A binder for this site on 6-phosphogluconolactonase from Wenyingzhuangia faces a mixed chemical problem. Exposed aromatic rings lie among basic, acidic and neutral polar side chains, many of them on loops, and any polar group that the binder strips of water needs a new partner.

The target sequence is: MGTYTNKNNPQSEGIYEYQLKNNGTLDSIRLLVKTENPTYLIKSFDKNFLLTTNSQWDGTISSFKIEPESLKEISISKADKSPCYIAINKDNYVLTANYNSGTTNLHRLNEKGELVGPLDTQQNEITVPSNNKRQDFPHAHSCYFEPNSENIISVDLGANKLVFSTIDKDFNKFVPNEFHELQMPGECGPRILTFHPTQPWIYSVNELDGTVTFIKKNIPNNSYKIIQTVKTLPDDFKEINWAAHITITKDGKYVYMSNRGHDSIGILKVLPSGKLELIDTISTHGKHPRNFSLTPDEKFLIVANRDTNNICSFRRNSKTGKLTFVDEVLAPRPVSILF

The starting design, a 94-residue helical minibinder, is: MSLSKKMLKLIKKLKKLMSEAGQYIDIEEDYDATHEFTKLGRRLKKIEKDAENGKDNVKEFIKVTKDFLKYIKKFGIKELEKDVKEFLKEVKKL

Structure prediction before any mutation:
């Protein structure tokens, strides 16, 4: 679990470990390591290393060796302004999305678990003006190695678009694709993507308007098309809301997303066409559900409520996609859940 | 030390102060503070690039530093106010 460690909230110190029992109950175990603003966590493919963003203004990324009861720091490498997302591929290339610079860094993780780089930096640009102050500048919010592809996707909330590139492995540089950009609908502010496990279907959660966008890849043309945008908030909900996280089940049948403000998980059914239908909305039993994760067996969904300092577990019905509250535990400003 | 070297050294110090200010800002709640510090960062990046190319925009660097102090005060980051005031005095000697 990653936390916000800013000086206004000194209760949180870094990365914590919690145990989920087979019945879905949670135990509070311990602080694993002190580190600054570890807001997004991933594991290396061999599972020997943990990587995190450090989301300061002049931000970094950090690598740790995973030990049975601890994390041992290996390296800290320079990123850019306010890194908020990190991704790794099988070749140990590492992507970092930098929110306040609107950039994506390229690094590489070596065999010792050291972060090498930045090898290159891609700058996003605004080409369609927005009336939303949150969109006066590029704000790269996430980045991906697209499954079954050489494509890299940068998601920019501020520029309201997806940016497509590849890596020149000989020079360790980003190369813009011919289909370089997809402008997202309205002023939706795309944040996080999830990829259908077997179909060329991409779902974007959109922070600024609480929608989810279905994008279909045309594989022969290496291009992308918007098919659907779905509202996740009730028509009568008029308070401030920032949608946050999205994931799809391994069987591709259900999509889950979170809303900060409404403080809910939206449950969407994936139709045979790939289109989404909102079938339920449940309370997260807290405030500011910035992140959640399905357990590896997908029997439970675990949500991090930053502003109420709790982690909640929900039992998932695999046939209906429905969620039932099981348990909660106190946690200092939780913002990232990793299994 | 040349003017460009002095400016680049001071720019490095300002980046450190701005990074410290970020520790008092919730970037997911304090959108006005985030927006203004992002603008300052972009202005500072241009000043730095110009200085690396021998173009020393001293007047704009002083103005960015003054605006940083203004926003430190506006957003209530009292912990840095003294340090930024002293830094501004140093910048004005360019």
């Amino acid at each position: 679990m990653g936390t916000y460690t800013n000086k206004n909230n000194p209760q949180s110190e870094g990365i914590y470990e919690y145990q989920l029992k087979n019945n879905g109950t949670l135990d509070s175990i311990r602080l694993l390591v002190k580190t600054e603003n570890p807001t997004y966590l991933i594991k290396s493919f061999d599972k020997n290393f943990l990587l995190t963003t450090n989301s300061q203004w002049d931000g970094t990324i950090s690598s740790f060796k995973i030990e049975p009861e601890s994390l041992k720091e290996i390296s800290i490498s320079k990123a850019d302004k306010s890194p908020c997302y990190i991704a790794i591929n099988k070749d140990n290339y590492v992507l970092t999305a930098n929110y306040n610079s609107g950039t994506t860094n390229l690094h590489r993780l070596n065999e010792k678990g050291e972060l090498v780089g930045p090898l290159d930096t891609q700058q996003n640009e605004i080409t369609v003006p927005s009336n939303n102050k949150r969109q006066d500048f590029p704000h790269a919010h996430s980045c991906y190695f697209e499954p079954n592809s050489e494509n890299i996707i940068s998601v920019d909330l501020g520029a309201n678009k997806l940016v497509f590139s590849t890596i020149d492995k000989d020079f360790n540089k980003f190369v813009p694709n011919e289909f370089h950009e997809l402008q997202m609908p309205g002023e939706c502010g795309p944040r996080i993507l999830t990829f259908h496990p077997t179909q060329p279907w991409i779902y974007s959660v959109n922070e600024l308007d609480g929608t989810v966008t279905f994008i279909k890849k045309n594989i022969p043309n290496n291009s992308y098309k918007i098919i659907q945008t779905v509202k996740t908030l009730p028509d009568d909900f008029k308070e401030i809301n920032w949608a946050a996280h999205i994931t799809i089940t391994k069987d591709g049948k259900y999509v889950y997303m979170s809303n900060r403000g409404h403080d809910s998980i939206g449950i969407l059914k994936v139709l045979p066409s790939g289109k989404l239908e909102l079938i339920d909305t449940i309370s997260t039993h807290g405030k500011h559900p910035r992140n959640f994760s399905l357990t590896p067996d997908e029997k439970f969904l675990i949500v991090a409520n930053r502003d109420t300092n709790n982690i909640c577990s929900f039992r998932r019905n695999s046939k209906t996609g429905k969620l039932t509250f099981v348990d909660e535990v106190l946690a200092p400003r939780p913002v990232s859940i990793l299994f | 030390m040349s003017l460009s070297k002095k400016m680049l050294k001071l720019i490095k110090k300002l980046k450190k102060l701005m990074s410290e200010a970020g520790q008092y800002i919730d970037i997911e709640e304090d959108y006005d503070a985030t927006h203004e510090f992002t603008k300052l960062g972009r202005r500072l990046k241009k000043i730095e690039k110009d200085a690396e190319n021998g173009k020393d925009n001293v007047k704009e660097f002083i103005k960015v530093t003054k605006d940083f102090l203004k926003y430190i005060k506006k957003f209530g980051i009292k912990e840095l106010e003294k340090d930024v005031k002293e830094f501004l005095k140093e910048v004005k000697k360019l």

Nothing here is measured: all structures and outcomes come from a predictive model. Each mutant is compared with its parent, the best design up to that point, and all mutations are in the binder.

## Position 15

Changing Lys15 to Asn, in helix 1, is expected to help greatly. The lysine only grazes target Asp58, whereas the asparagine hydrogen-bonds to target Trp57. A short amide probably fits this spot better than a long, flexible cation. Asn15 is carried forward.

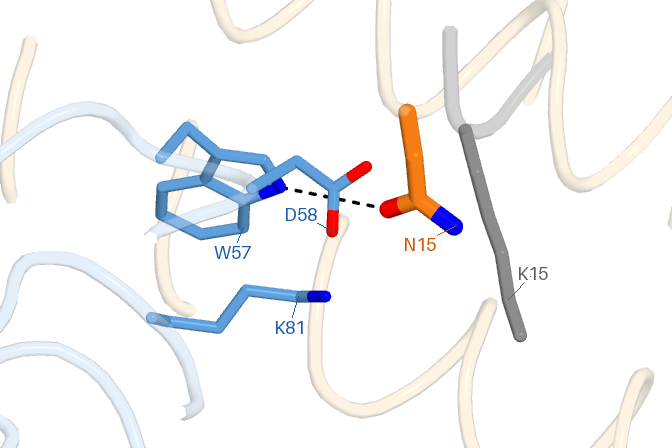
Lys15 to Asn, with the old side chain gray, the new one orange, and target Trp57, Asp58 and Lys81 blue. Here and below, any dashes link polar atoms that lie close in one sampled model; the description keeps to bonds found in a majority of the models.

## Position 18

With Met18 to Arg, predicted affinity falls sharply. This helix 1 methionine rests against target Trp57, which arginine scarcely reaches, suggesting that the indole needs a nonpolar neighbor here. Met18 stays.

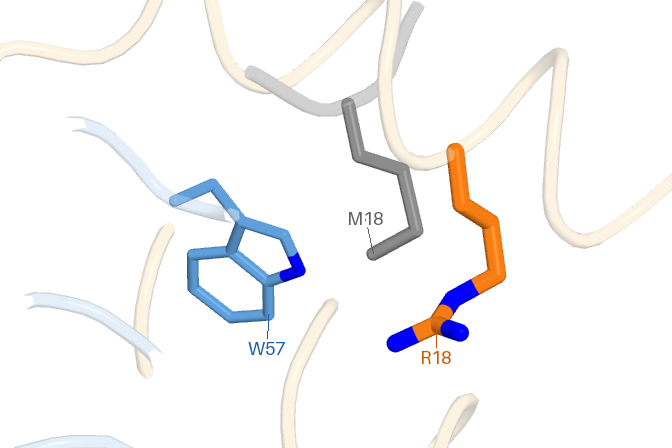
Met18 to Arg beside target Trp57.

## Position 42

Arg42 to Phe, in helix 2, is computed to be highly favorable. Arginine lies against target Phe137 alone, while phenylalanine also covers target Ser101 and Pro138, and binder Thr38 gains contact with target His139. The ring plausibly complements this largely nonpolar patch. Phe42 joins the parent.

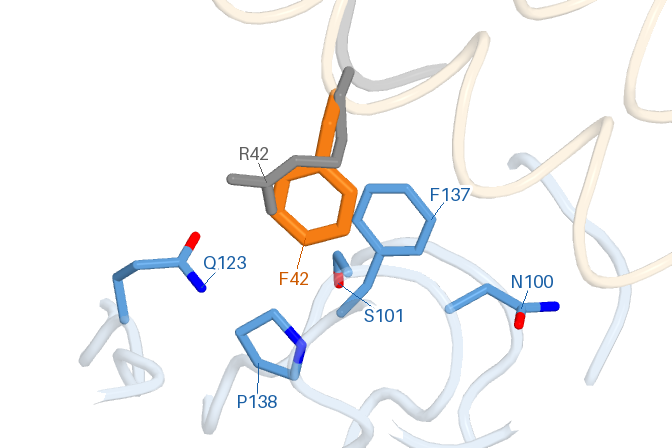
Arg42 to Phe with target Ser101, Phe137 and Pro138.

## Position 23

The Gln23 to Glu mutant is predicted to bind worse. This helix 1 residue trades a main-chain hydrogen bond with target Lys7 for a salt bridge to it. Binder Glu28 also loses interactions with target Arg260, His288 and Arg290, so the new ion pair may cost more than it returns.

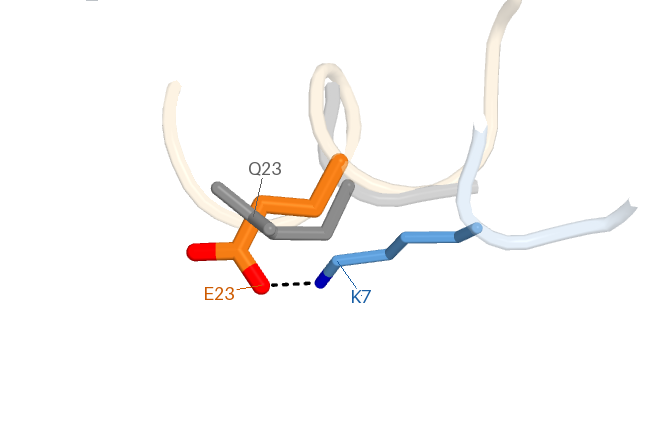
Gln23 to Glu near target Lys7, with the parent overlaid on the new pose.

## Positions 15 and 26

Together, Asn15 to Asp and Asp26 to Ala are expected to hurt. Asp15 pairs with target Lys81 in place of the hydrogen bond to target Trp57. In the loop between helices 1 and 2, Ala26 gives up salt bridges to target Arg306 and Arg333. Either mutation could be responsible.

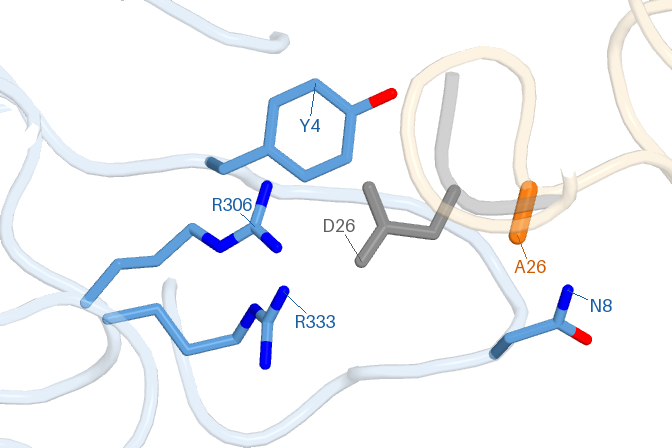
Asp26 to Ala with target Asn8, Arg306 and Arg333.

## Position 25

Ile25 to Thr is computed to be unfavorable. This loop isoleucine merely brushes target Tyr4 and Asn6, and threonine only brushes target Asn8. The contacts do not explain the loss.

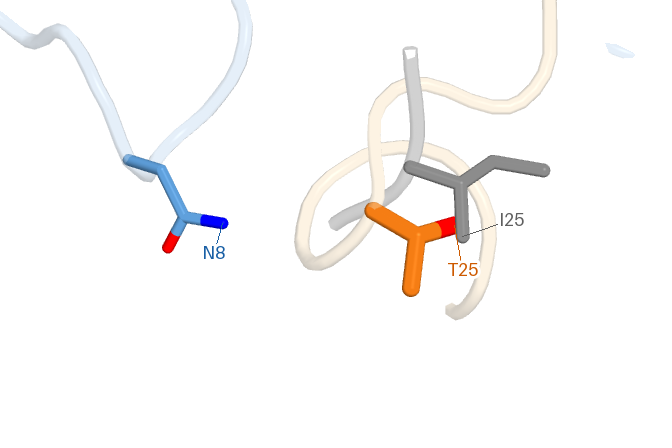
Ile25 to Thr near target Asn8.

## Positions 37 and 42

Combining Phe37 to Leu with Phe42 to Arg makes predicted affinity fall steeply. Leu37, in helix 2, sits more closely against target Trp57. Arg42 still meets target Phe137, but replaces packing against target Ser101 and Pro138 with hydrogen bonds to their backbone. The earlier single mutation at 42 suggests that this reversal is the main cost, although the leucine's effect is not isolated.

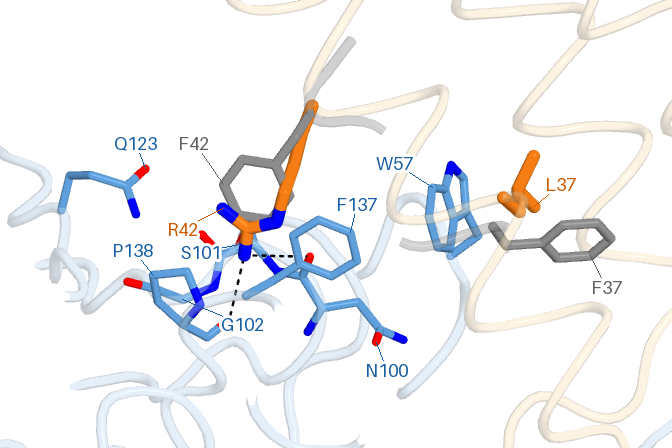
Phe37 to Leu and Phe42 to Arg with target Trp57, Ser101, Phe137 and Pro138.

## Position 24

Tyr24 to Leu is expected to hurt. Tyrosine, at the end of helix 1, leans on target Lys7, while leucine finds no lasting partner. The binder shifts, and its Met18 leaves target Trp57, so the ring may help to seat the helix.

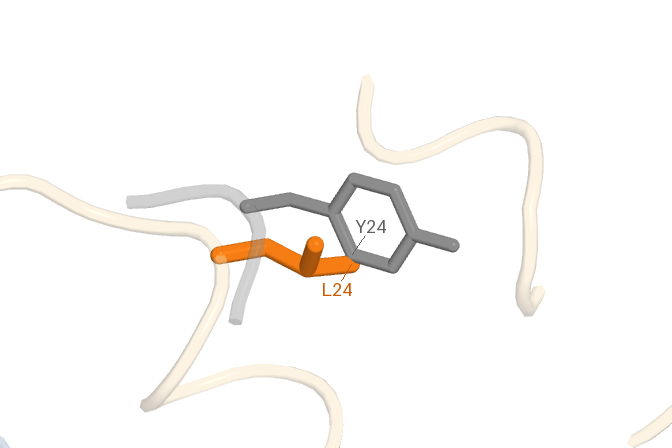
Tyr24 to Leu, with the parent overlaid on the new pose.

## Position 19

Ser19 to Asn leaves predicted affinity essentially unchanged. From helix 1, serine hydrogen-bonds to the backbone of target Asp58. Asparagine bonds to the backbone of target Trp57 as well and nestles against both residues. Added contacts need not bring a net gain, and Ser19 stays.

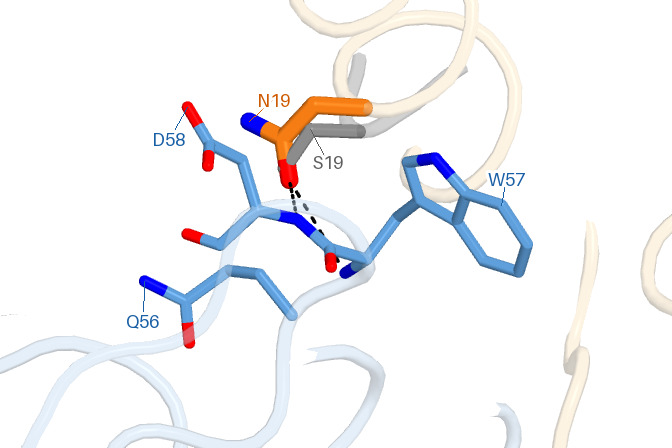
Ser19 to Asn with target Gln56, Trp57 and Asp58.

## Position 26

Asp26 to Asn is computed to be strongly unfavorable. The amide keeps the shape but removes the charge, and the salt bridges to target Arg306 and Arg333 disappear. Binder Glu28 also loses its bridge to target Arg260. Negative charge here appears to hold the loop against the arginines.

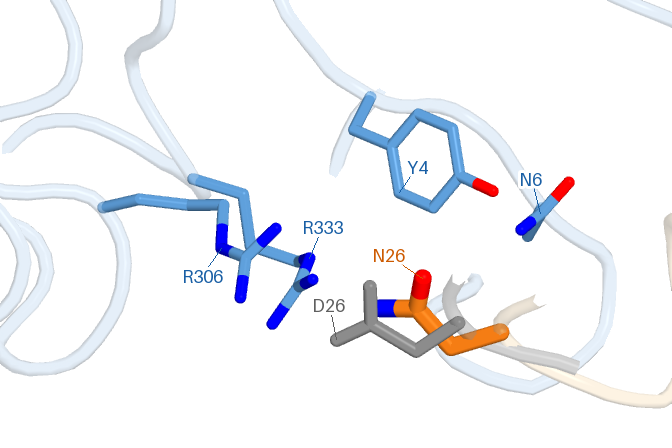
Asp26 to Asn with target Tyr4, Arg306 and Arg333.

## Positions 26 and 32

A mutant carrying Asp26 to Met and Asp32 to Arg is predicted to bind worse. Methionine cannot form ion pairs with target Arg306 and Arg333. In helix 2, Arg32 forfeits a salt bridge to target Lys133 and finds no steady replacement. Both remove an acid facing a basic surface, and their effects cannot be separated.

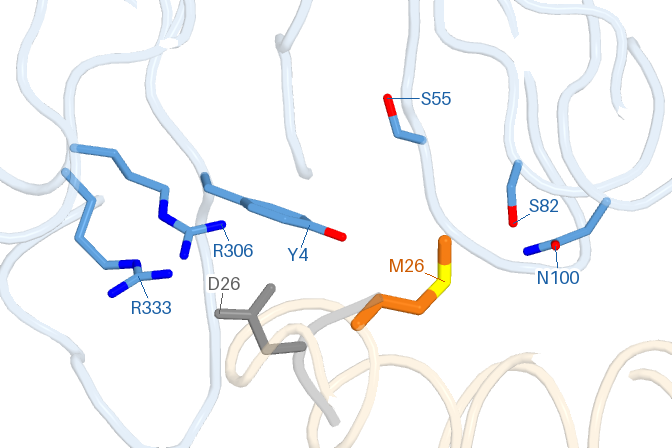
Asp26 to Met with target Tyr4, Arg306 and Arg333.

## Position 15 again

On changing Asn15 to Gly, predicted affinity falls a long way. The hydrogen bond to target Trp57 vanishes, and binder Met18 and Ser19 lose their holds on target Trp57 and Asp58. Glycine may also loosen the helix.

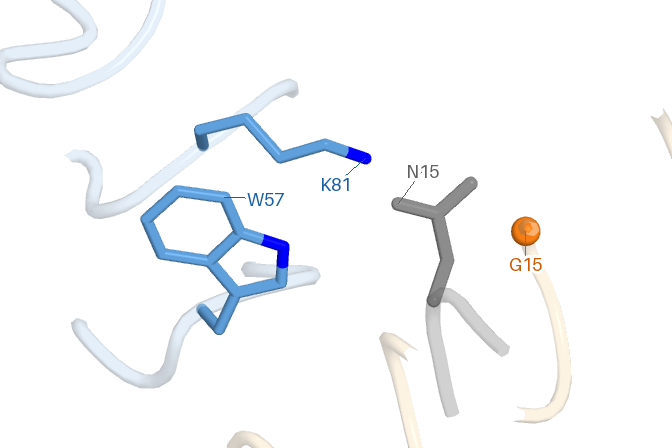
Asn15 to Gly with target Trp57 and Lys81.

## Positions 26 and 28

Asp26 to Leu with Glu28 to Asp is expected to hurt. Leucine loses the aspartate's salt bridges. Glu28 pairs with target Arg260, Arg290 and Arg306 and hydrogen-bonds to target His288, whereas Asp28 makes only glancing contact, probably because it is one methylene shorter. The contacts do not show why the double mutants involving position 26 suffer less than Asn26 alone.

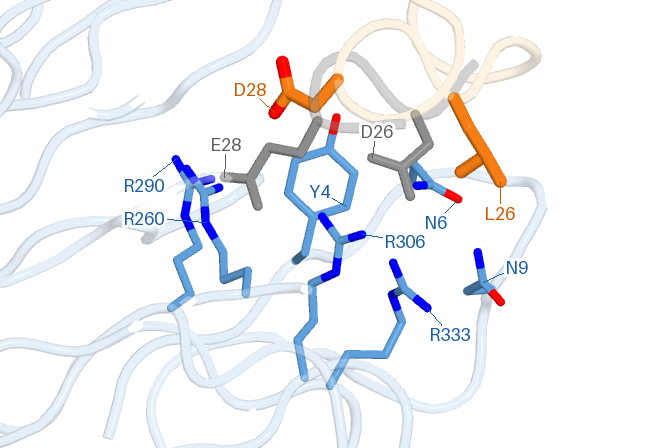
Asp26 to Leu and Glu28 to Asp with target Arg260, Arg290, Arg306 and Arg333.

## Positions 29 and 31

With Glu29 to Lys and Tyr31 to His, predicted affinity rises. In the loop, Glu29 pairs with target Arg306 but lies near the like charge of target Asp307. Lysine reverses these relationships and also lies along target Trp242 and His288. In helix 2, His31 preserves the tyrosine's packing against target Arg134 and Trp242 while moving its hydrogen bond from the tryptophan to the arginine. Binder Asp26 loses its bridge to target Arg333. Neither mutation can be credited alone, and both are carried forward.

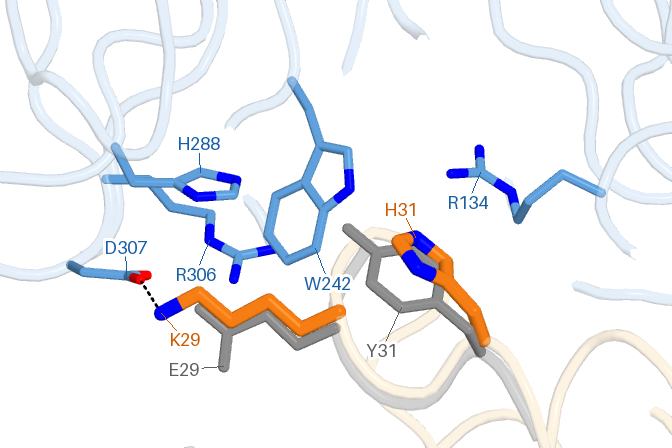
Glu29 to Lys and Tyr31 to His with target Arg134, Trp242, His288, Arg306 and Asp307.

## Position 27

Ile27 to Val is computed to be about neutral. The loop isoleucine rests on target Tyr4 and Tyr99, while valine only skims the former. That packing seems to contribute little, and the parent is retained.

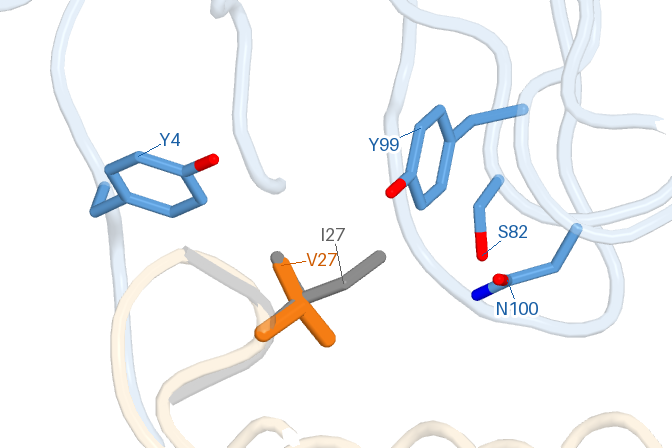
Ile27 to Val with target Tyr4 and Tyr99.

## Position 27 again

The Ile27 to Thr mutant is predicted to bind about as well as the parent. Hydrogen bonding to target Tyr4 replaces the packing against the tyrosines, which again suggests a tolerant position. Ile27 stays.

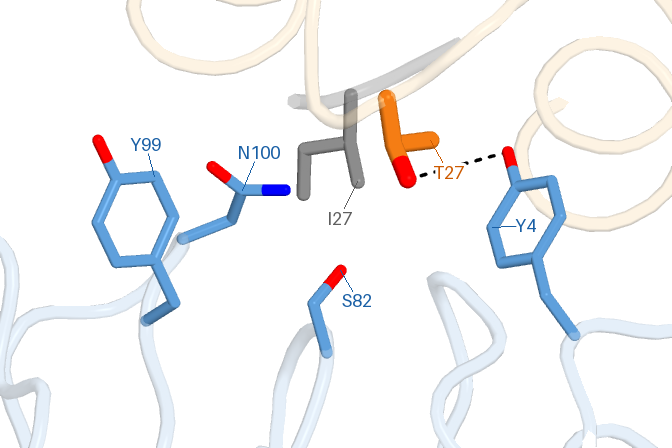
Ile27 to Thr with target Tyr4 and Tyr99.

## What the site asks of a binder

The best design overall carries Lys15 to Asn, Glu29 to Lys, Tyr31 to His and Arg42 to Phe. Its interface is modelled with confidence, and it is predicted to bind far better than the starting design.

Its sequence is: MSLSKKMLKLIKKLNKLMSEAGQYIDIEKDHDATHEFTKLGFRLKKIEKDAENGKDNVKEFIKVTKDFLKYIKKFGIKELEKDVKEFLKEVKKL

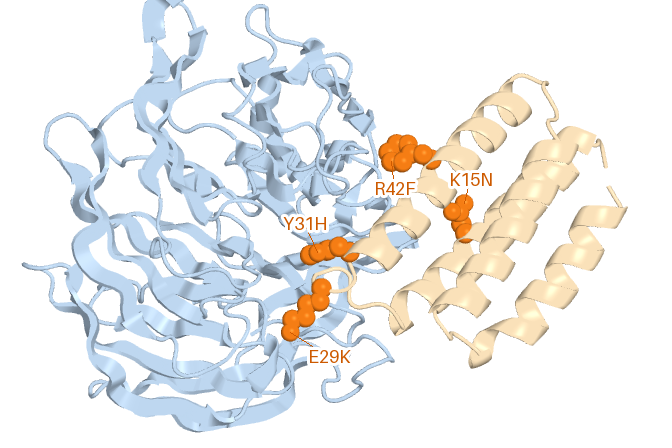
The final complex, with the target pale blue, the binder pale orange and the mutated side chains as orange spheres.

In helix 1, the predictions favor a hydrogen-bonding amide at 15 and a nonpolar side chain at 18, both against target Trp57, with Gln23 and Tyr24 against target Lys7. In the loop, they favor acids facing the target's arginine cluster: aspartate at 26 and, less certainly, the longer glutamate at 28. Lys29 and His31 are favored as a pair around target Trp242. In helix 2, the preference is for an aromatic ring at 42 over target Phe137 and Pro138, and possibly an acid at 32 opposite target Lys133.

Positions 19 and 27 tolerate the modest changes tried. The predictions argue against arginine at 18 or 42, lysine or glycine at 15, glutamate at 23, leucine at 24, threonine at 25, and removal of the negative charge at 26.